# A minibinder at the tryptophan loop of a PaaI family thioesterase

A tryptophan, set in a loop between two strands, marks this site on a PaaI family thioesterase from Burkholderiales. A 92-residue helical minibinder was placed against it. All structures and effects described here came from prediction and may not reflect real binding.

Target sequence: MSEPALRSCDELPVPEGFVLREIGGPYFTALGPIYMKPTPQGGAVIALRVAHQHTNMAGMTHGGMLATLADGAFGINIAMLRKRRSGQVTVSLNADYLSPARPGDWLEAHVTVRRMGWQLAFADCLLQVGERLVLRATAVFSFVAASGTARPDAKDG

Starting binder: DEELEEYKAGLFVDEAEMKADIALQMEIAKKSKYLRELMREFVEEKLDLAEKLMKKLEESGDDSEEARRDYRRAQRIYRILLEVRRKLDALD

Folding the sequences together gives this model.
């Protein structure tokens, strides 16, 4: 097909296997279109196309954006791999910023859940463009009650 | 009994893993009132689940070795959770 070449970051092709998903709430979706590709392990690769809105004053990807993508990828993967449905919160997030990404780059978040414990989950994340590492992170998440017996509107039993 | 198996799945965990997580969560609970309250809510849910499991086993009339072992395990977890609740209360 003799289609015109893509002219902007938003028009670049989406790699095979990735599907647009509206997930992660308003803050996460404010990064722009979020794509997911399921993994054989039961989680997903989380990805986006880097856009101008993601850059700092030097034209490199903003560290806060990268941390947000990693945090969302952690949450999505931990939720997907947990047998029981429950809410969760980030307890800690540590990141090493290894190289920049630029507008037009296809940025992928690859999460490995290392331990799914009683109340805590421990995971690692790599953000990468192709084979180049952009960020590595570790996180601890805590599960929360499915229904809060201490919630203000709960009746005394 | 599908309900019984659901209760066991929600409550039974490796004790060493549970104690390790409790120790880490208590340190977090000392530093954050928000995370302390989330831990308390989780503990209360598990206490409720332990009570339900013990009650269901008592009502079943099953006196097999497996049922007795499950009851003692639920009782042990219940006691651990009561102590955790007490420790959380002491932080307030």
């Amino acid at each position: 097909m003799s289609e015109p070449a893509l002219r902007s970051c938003d028009e670049l092709p989406v790699p095979e296997g990735f599907v647009l998903r509206e997930i992660g709430g308003p803050y996460f979706t404010a990064l722009g279109p979020i794509y997911m590709k399921p993994t054989p392990q039961g989680g997903a690769v989380i990805a986006l196309r880097v856009a101008h809105q993601h850059t700092n004053m030097a034209g490199m990807t903003h560290g806060g954006m990268l941390a947000t993508l990693a945090d969302g990828a952690f949450g999505i993967n931990i939720a997907m791999l947990r047998k029981r449905r429950s809410g969760q919160v980030t307890v800690s997030l540590n990141a090493d910023y290894l190289s920049p990404a630029r507008p037009g780059d296809w940025l992928e978040a690859h999460v490995t859940v290392r331990r799914m414990g009683w109340q805590l989950a421990f995971a690692d994340c790599l953000l990468q463009v192709g084979e180049r590492l952009v960020l590595r992170a570790t996180a601890v998440f805590s599960f929360v009650a499915a229904s809060g017996t201490a919630r203000p509107d709960a009746k005394d039993g | 009994d599908e309900e019984l198996e659901e209760y066991k799945a929600g409550l039974f965990v490796d004790e060493a893993e549970m104690k390790a997580d409790i120790a880490l969560q208590m340190e977090i609970a000392k530093k954050s009132k928000y995370l302390r309250e989330l831990m308390r809510e989780f503990v209360e849910e598990k206490l409720d689940l332990a009570e339900k499991l013990m009650k269901k086993l008592e009502e079943s009339g099953d006196d097999s070795e497996e049922a007795r072992r499950d009851y003692r395990r639920a009782q042990r977890i219940y006691r651990i959770l009561l102590e955790v609740r007490r420790k959380l209360d002491a932080l307030d």

Binder helix 2 ran along the target segment from R115 to L120, while helix 3 reached toward target V144 and A145. The tryptophan, W118, lay among binder residues V13, M18, D21, I22, F42 and L81. Each variant carried swaps in the binder and was compared with the parent sequence, the best design up to that point.

## The loop and its flanking strands

The D21E/F42M mutant looked like a large step backward in predicted binding. Binder D21 had formed a salt bridge with target R115 and hydrogen bonds to the backbone of W118, Q119 and L120. Binder F42 had packed against target W118, Q119, F143 and V144. A longer acid and the loss of a ring could each have spoiled the fit, but the variant could not be placed reliably.

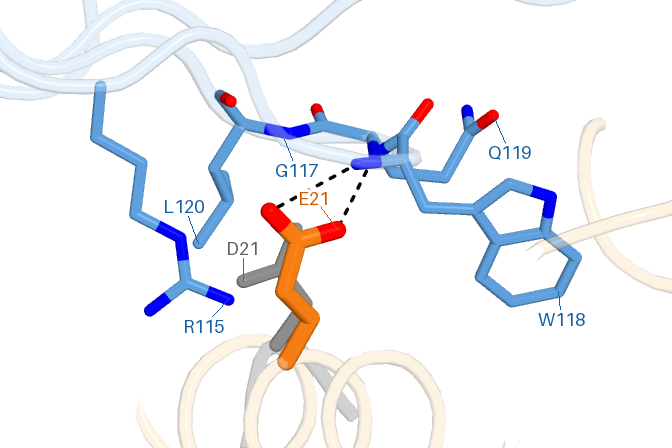
D21E beside target R115 and G117 to L120, with the old side chain gray, the new one orange and target residues blue. Only one of the repeated predictions is pictured each time, with dashes for its possible hydrogen bonds; some don't hold up in repeat predictions, and the text doesn't count them.

D21T/Q25F/I28V sharply weakened predicted binding. All three swaps lay on helix 2, where Q25 had hydrogen-bonded to target S142 and I28 had rested on target V91. They removed a charge, an amide and some hydrophobic bulk together, and no dependable complex emerged to separate the effects.

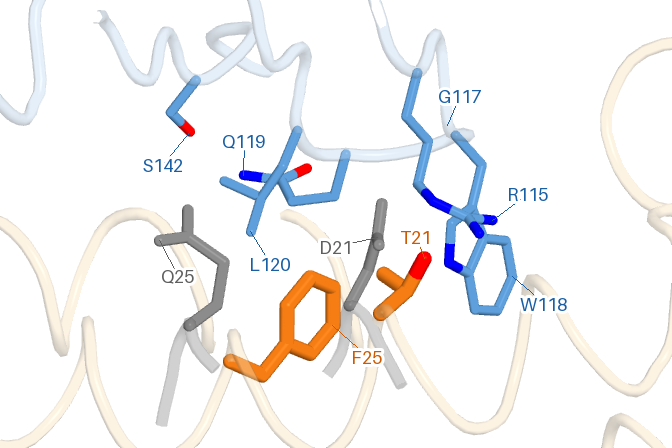
D21T and Q25F with target R115, G117 to L120 and S142.

Next came L38V/F42Y, on helix 3, which helped predicted binding. Y42 kept the ring's packing and added hydrogen bonds to target R82 and the W118 backbone. V38 only grazed target V89 and V144, where leucine had packed. The new hydroxyl offered a plausible explanation, although the smaller valine may also have contributed. This variant became the parent sequence.

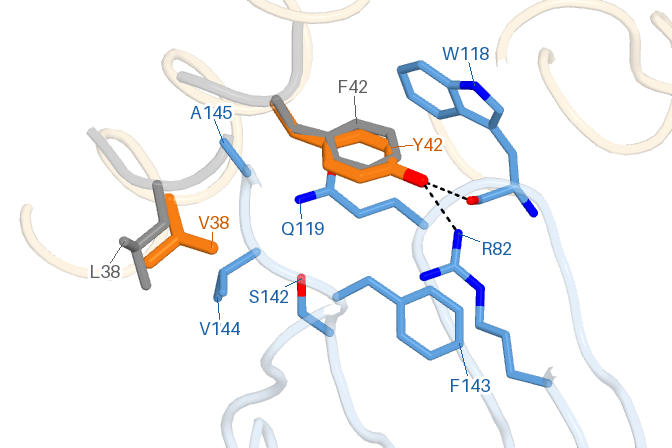
F42Y and L38V with target R82, W118, Q119 and S142 to A145.

## Around target R115

The D21Q/Y42F variant seemed, in the model, to bind far less strongly than the parent sequence. Q21 retained the hydrogen bonds to the target backbone, but its neutral amide could not form the salt bridge to R115, which binder E17 took up. F42 lost the tyrosine's hydrogen bonds and its packing on target F143 and V144. Either set of losses could have been costly.

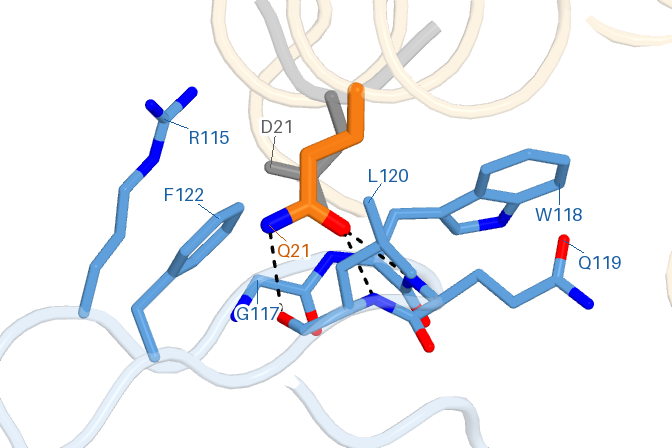
D21Q with target R115, G117 to L120 and F122.

When E17A/E37K/E41D was applied, predicted binding went up. A17 kept the hydrogen bond to target R115, which ran through the binder's backbone and needed no glutamate. Position 37 had no stable contact before or after, and position 41 merely brushed target A145. Binder V38 gained a backbone hydrogen bond with target Q119, while binder K46 came near the similarly charged target R84. These contacts did not clearly explain the gain. All three swaps were carried into the parent sequence.

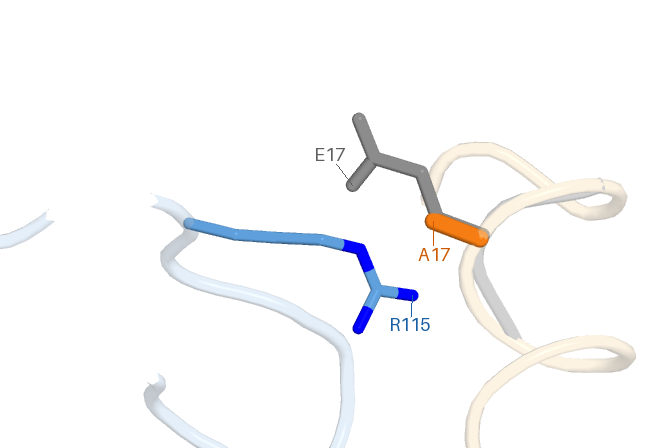
E17A beside target R115, with the old binder overlaid on the new pose.

## Along target W118 and Q119

Q25M/E51D greatly weakened modelled binding to the target. Binder Q25 had hydrogen-bonded to target Q119 while packing on Q119 and L120. Methionine kept the packing and reached W118, but lost that bond, and the link from binder V38 to Q119 also vanished. Position 51 had no lasting target contact, so suspicion fell on the missing amide.

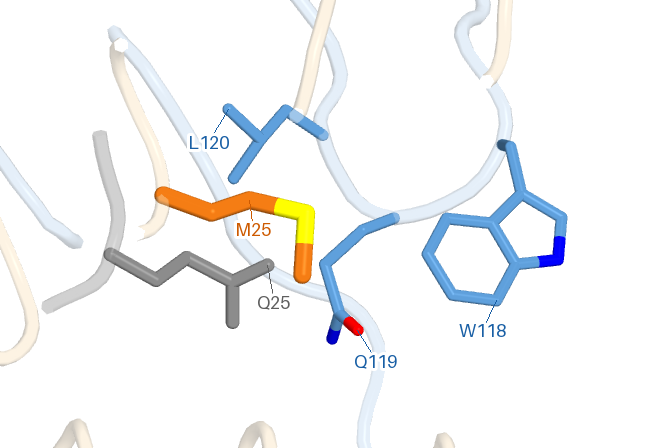
Q25M with target W118, Q119 and L120.

The D21Y/I28V mutant looked like a major predicted setback. It put a bulky, neutral ring where a small acid had nestled against the target loop, and shortened the side chain facing target V91. Crowding was a reasonable guess, but the model found no convincing arrangement.

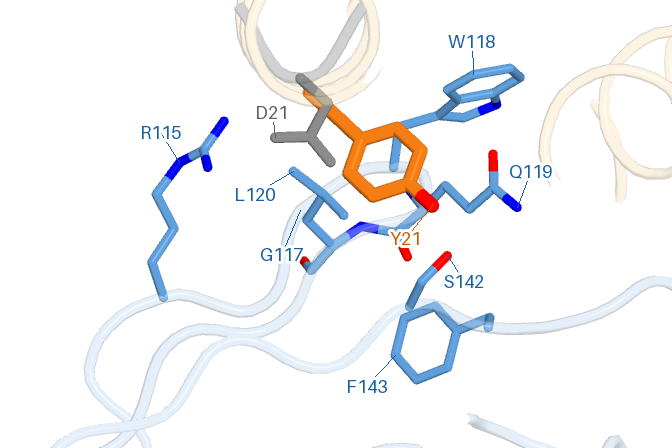
D21Y overlaid on the earlier design's pose, with target R115, G117 to L120, S142 and F143.

A9I/I22A/L82I strongly reduced expected binding. Binder I22 had packed on target W118, whereas A9 had only skimmed target R84 and L82 had made no persistent contact. Alanine would have covered less of the tryptophan, although the other swaps might have disturbed the binder's fold. The variant's position on the target was uncertain.

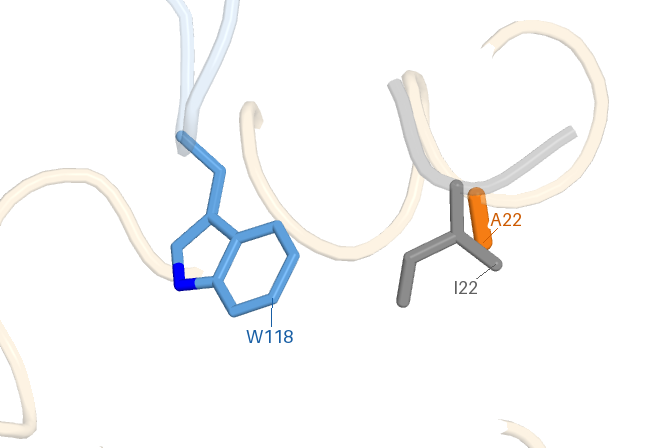
I22A overlaid on the earlier design's pose, beside target W118.

Q25S/R85D hurt predicted binding. Serine still hydrogen-bonded to target Q119 but gave up the packing on Q119 and L120, and the bond from binder V38 to Q119 was again lost. Position 85 stayed clear of the target. Together with the methionine result, this suggested that glutamine suited position 25 by supplying both length and a polar tip.

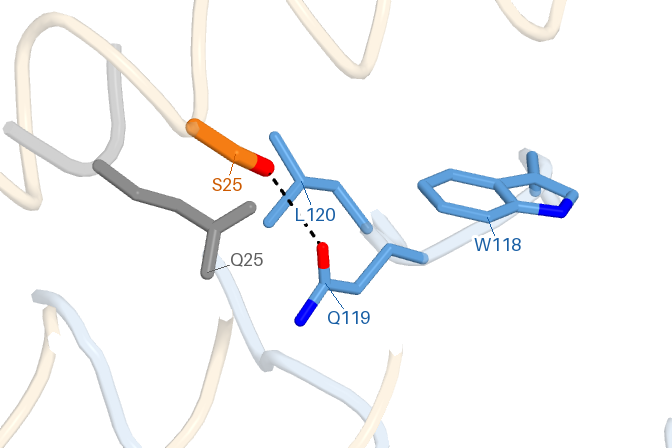
Q25S with target W118, Q119 and L120.

The I22V/Y42N/L47F variant appeared to bind much less strongly than the parent sequence in the prediction. V22 no longer held contact with target W118. N42 hydrogen-bonded to Q119 and the W118 backbone but lost target R82, F143 and V144, while position 47 remained off the interface. Binder D21 also lost its bond to the W118 backbone. The smaller side chains probably enclosed the loop less well.

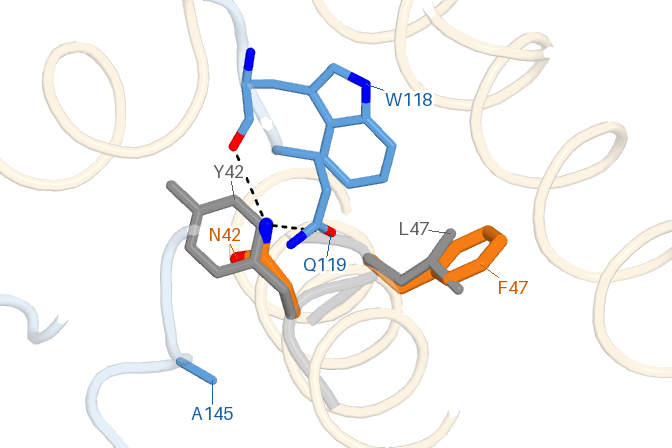
Y42N and L47F with target W118, Q119 and A145, the old binder overlaid on the new pose.

With D21A/Y34R applied, computed binding fell steeply. Alanine had no side-chain group to pair with target R115 or the loop backbone. Arginine introduced a charge where binder Y34 had lightly touched the hydrophobic target V89. No trustworthy complex was obtained to show which mattered more.

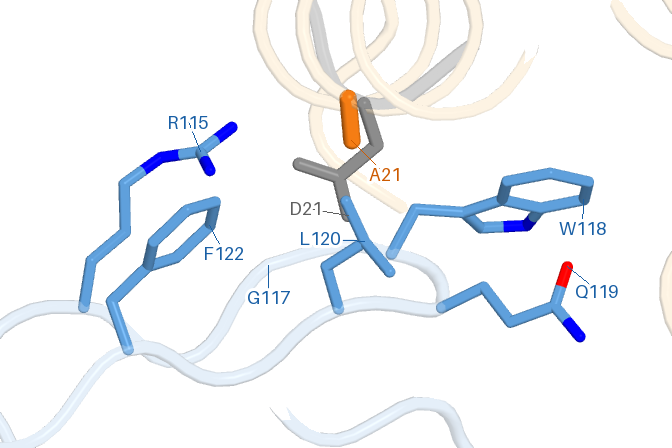
D21A overlaid on the earlier design's pose, with target R115, G117 to L120 and F122.

## Where helices 2 and 3 meet the strands

Y42F/E45D weakened predicted binding to the target. F42 preserved the ring's packing but lost the hydrogen bonds to target R82 and the W118 backbone. The shorter D45 still lay on target A145 but no longer bonded to the A146 backbone. Both swaps thus traded away polar contacts, and either could have explained the decline.

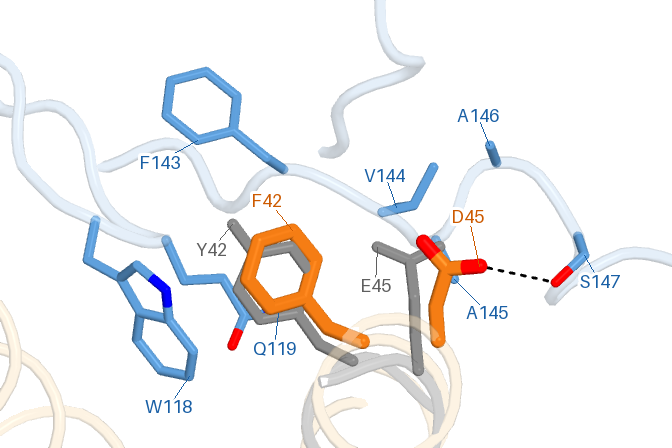
Y42F and E45D with target W118, Q119 and F143 to S147.

The D21T/Y42F mutant looked like a large step backward in the model. T21 barely reached target R115 and lost the aspartate's salt bridge and backbone bonds, while F42 again packed without hydrogen bonding. Binder A17, I22 and Q25 lost contacts too. Since Y42F had cost less when paired with E45D, the aspartate's removal probably accounted for much of this drop.

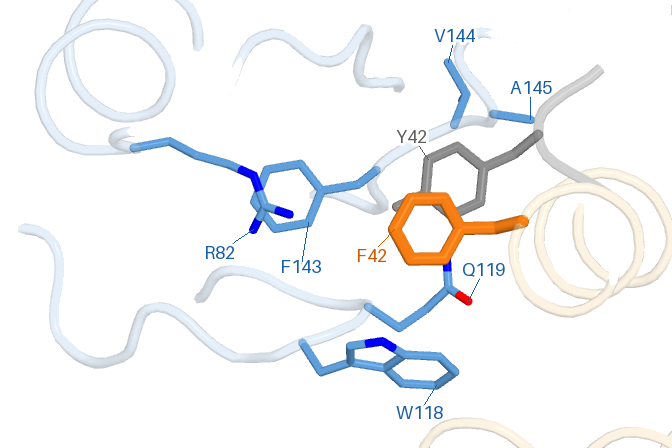
Y42F with target R82, W118, Q119 and F143 to A145.

D21E/Y34T/L35Q severely weakened predicted binding, and the binder could not be positioned with confidence. Glutamate kept the charge at position 21 but extended its reach, while glutamine made polar a side chain that had packed on target V91. Both glutamate variants had fared badly, hinting that charge alone was insufficient, although neither tested that swap by itself.

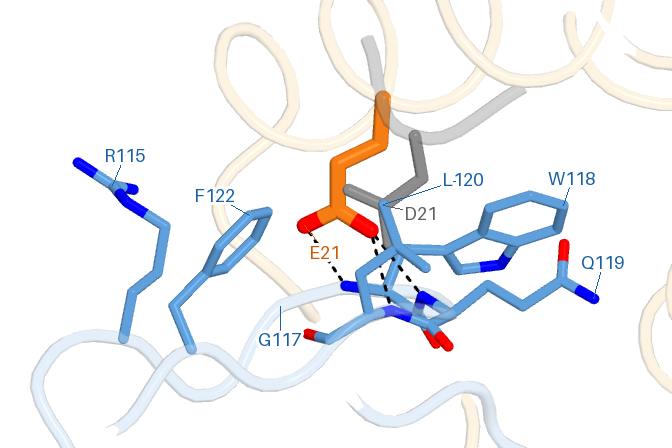
D21E with target R115, G117 to L120 and F122.

I28F/V43F badly hurt expected binding. F28 packed on target V91 as isoleucine had, and F43 pressed on target W118, which valine had scarcely touched. Binder D21 lost its packing on target L120. The larger rings may have nudged the helices out of place, but the contacts explained little of so large a fall.

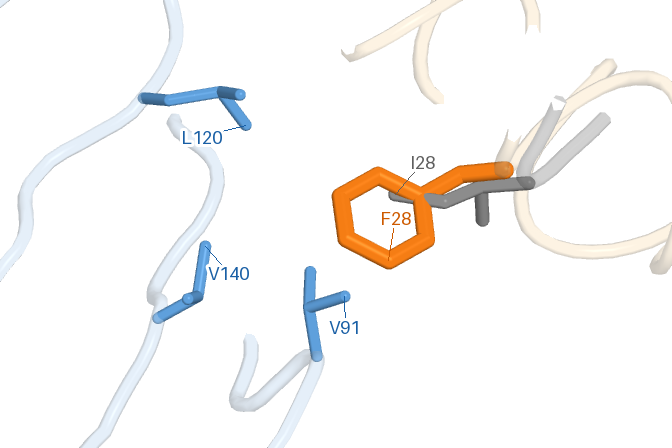
I28F with target V91, L120 and V140.

## What the target wants from a binder

The best design combined L38V/F42Y with E17A/E37K/E41D. It was predicted to bind far better than the starting binder, with a confidently modelled interface.

Final binder: DEELEEYKAGLFVDEAAMKADIALQMEIAKKSKYLRKVMRDYVEEKLDLAEKLMKKLEESGDDSEEARRDYRRAQRIYRILLEVRRKLDALD

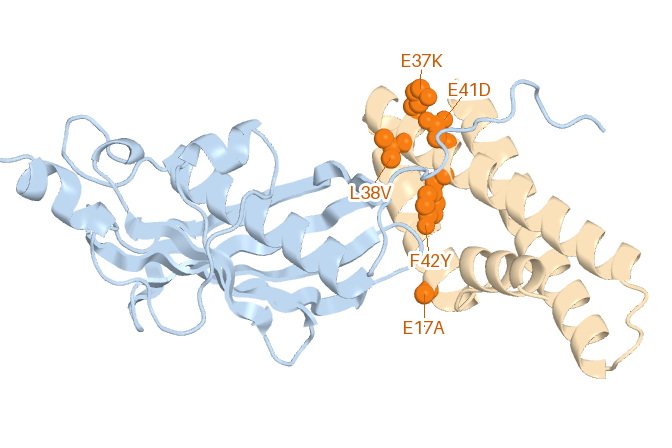
The final complex, with the target pale blue, the binder pale orange and side chains that differ from the start as orange spheres.

Because swaps always came in groups, the preferences at single positions remain inferences. The predictions favored aspartate at binder position 21, short and charged, pairing with target R115 and the W118 to L120 backbone. At position 42 they favored tyrosine, whose ring packed on target W118, Q119, F143 and V144 while it hydrogen-bonded to R82 and the loop. They also favored glutamine at 25 against target Q119 and glutamate at 45 reaching the A146 backbone.

Around these polar contacts, the favored design kept medium-sized hydrophobic side chains: V13, M18, I22 and L81 on target W118, L24 on target L120 and F122, and I28 and L35 on target V91. Small residues were accommodated at 17 and 38. The predictions argued against replacing D21, shrinking I22, removing the hydroxyl or ring of Y42, or placing bulky rings at 28 and 43 together.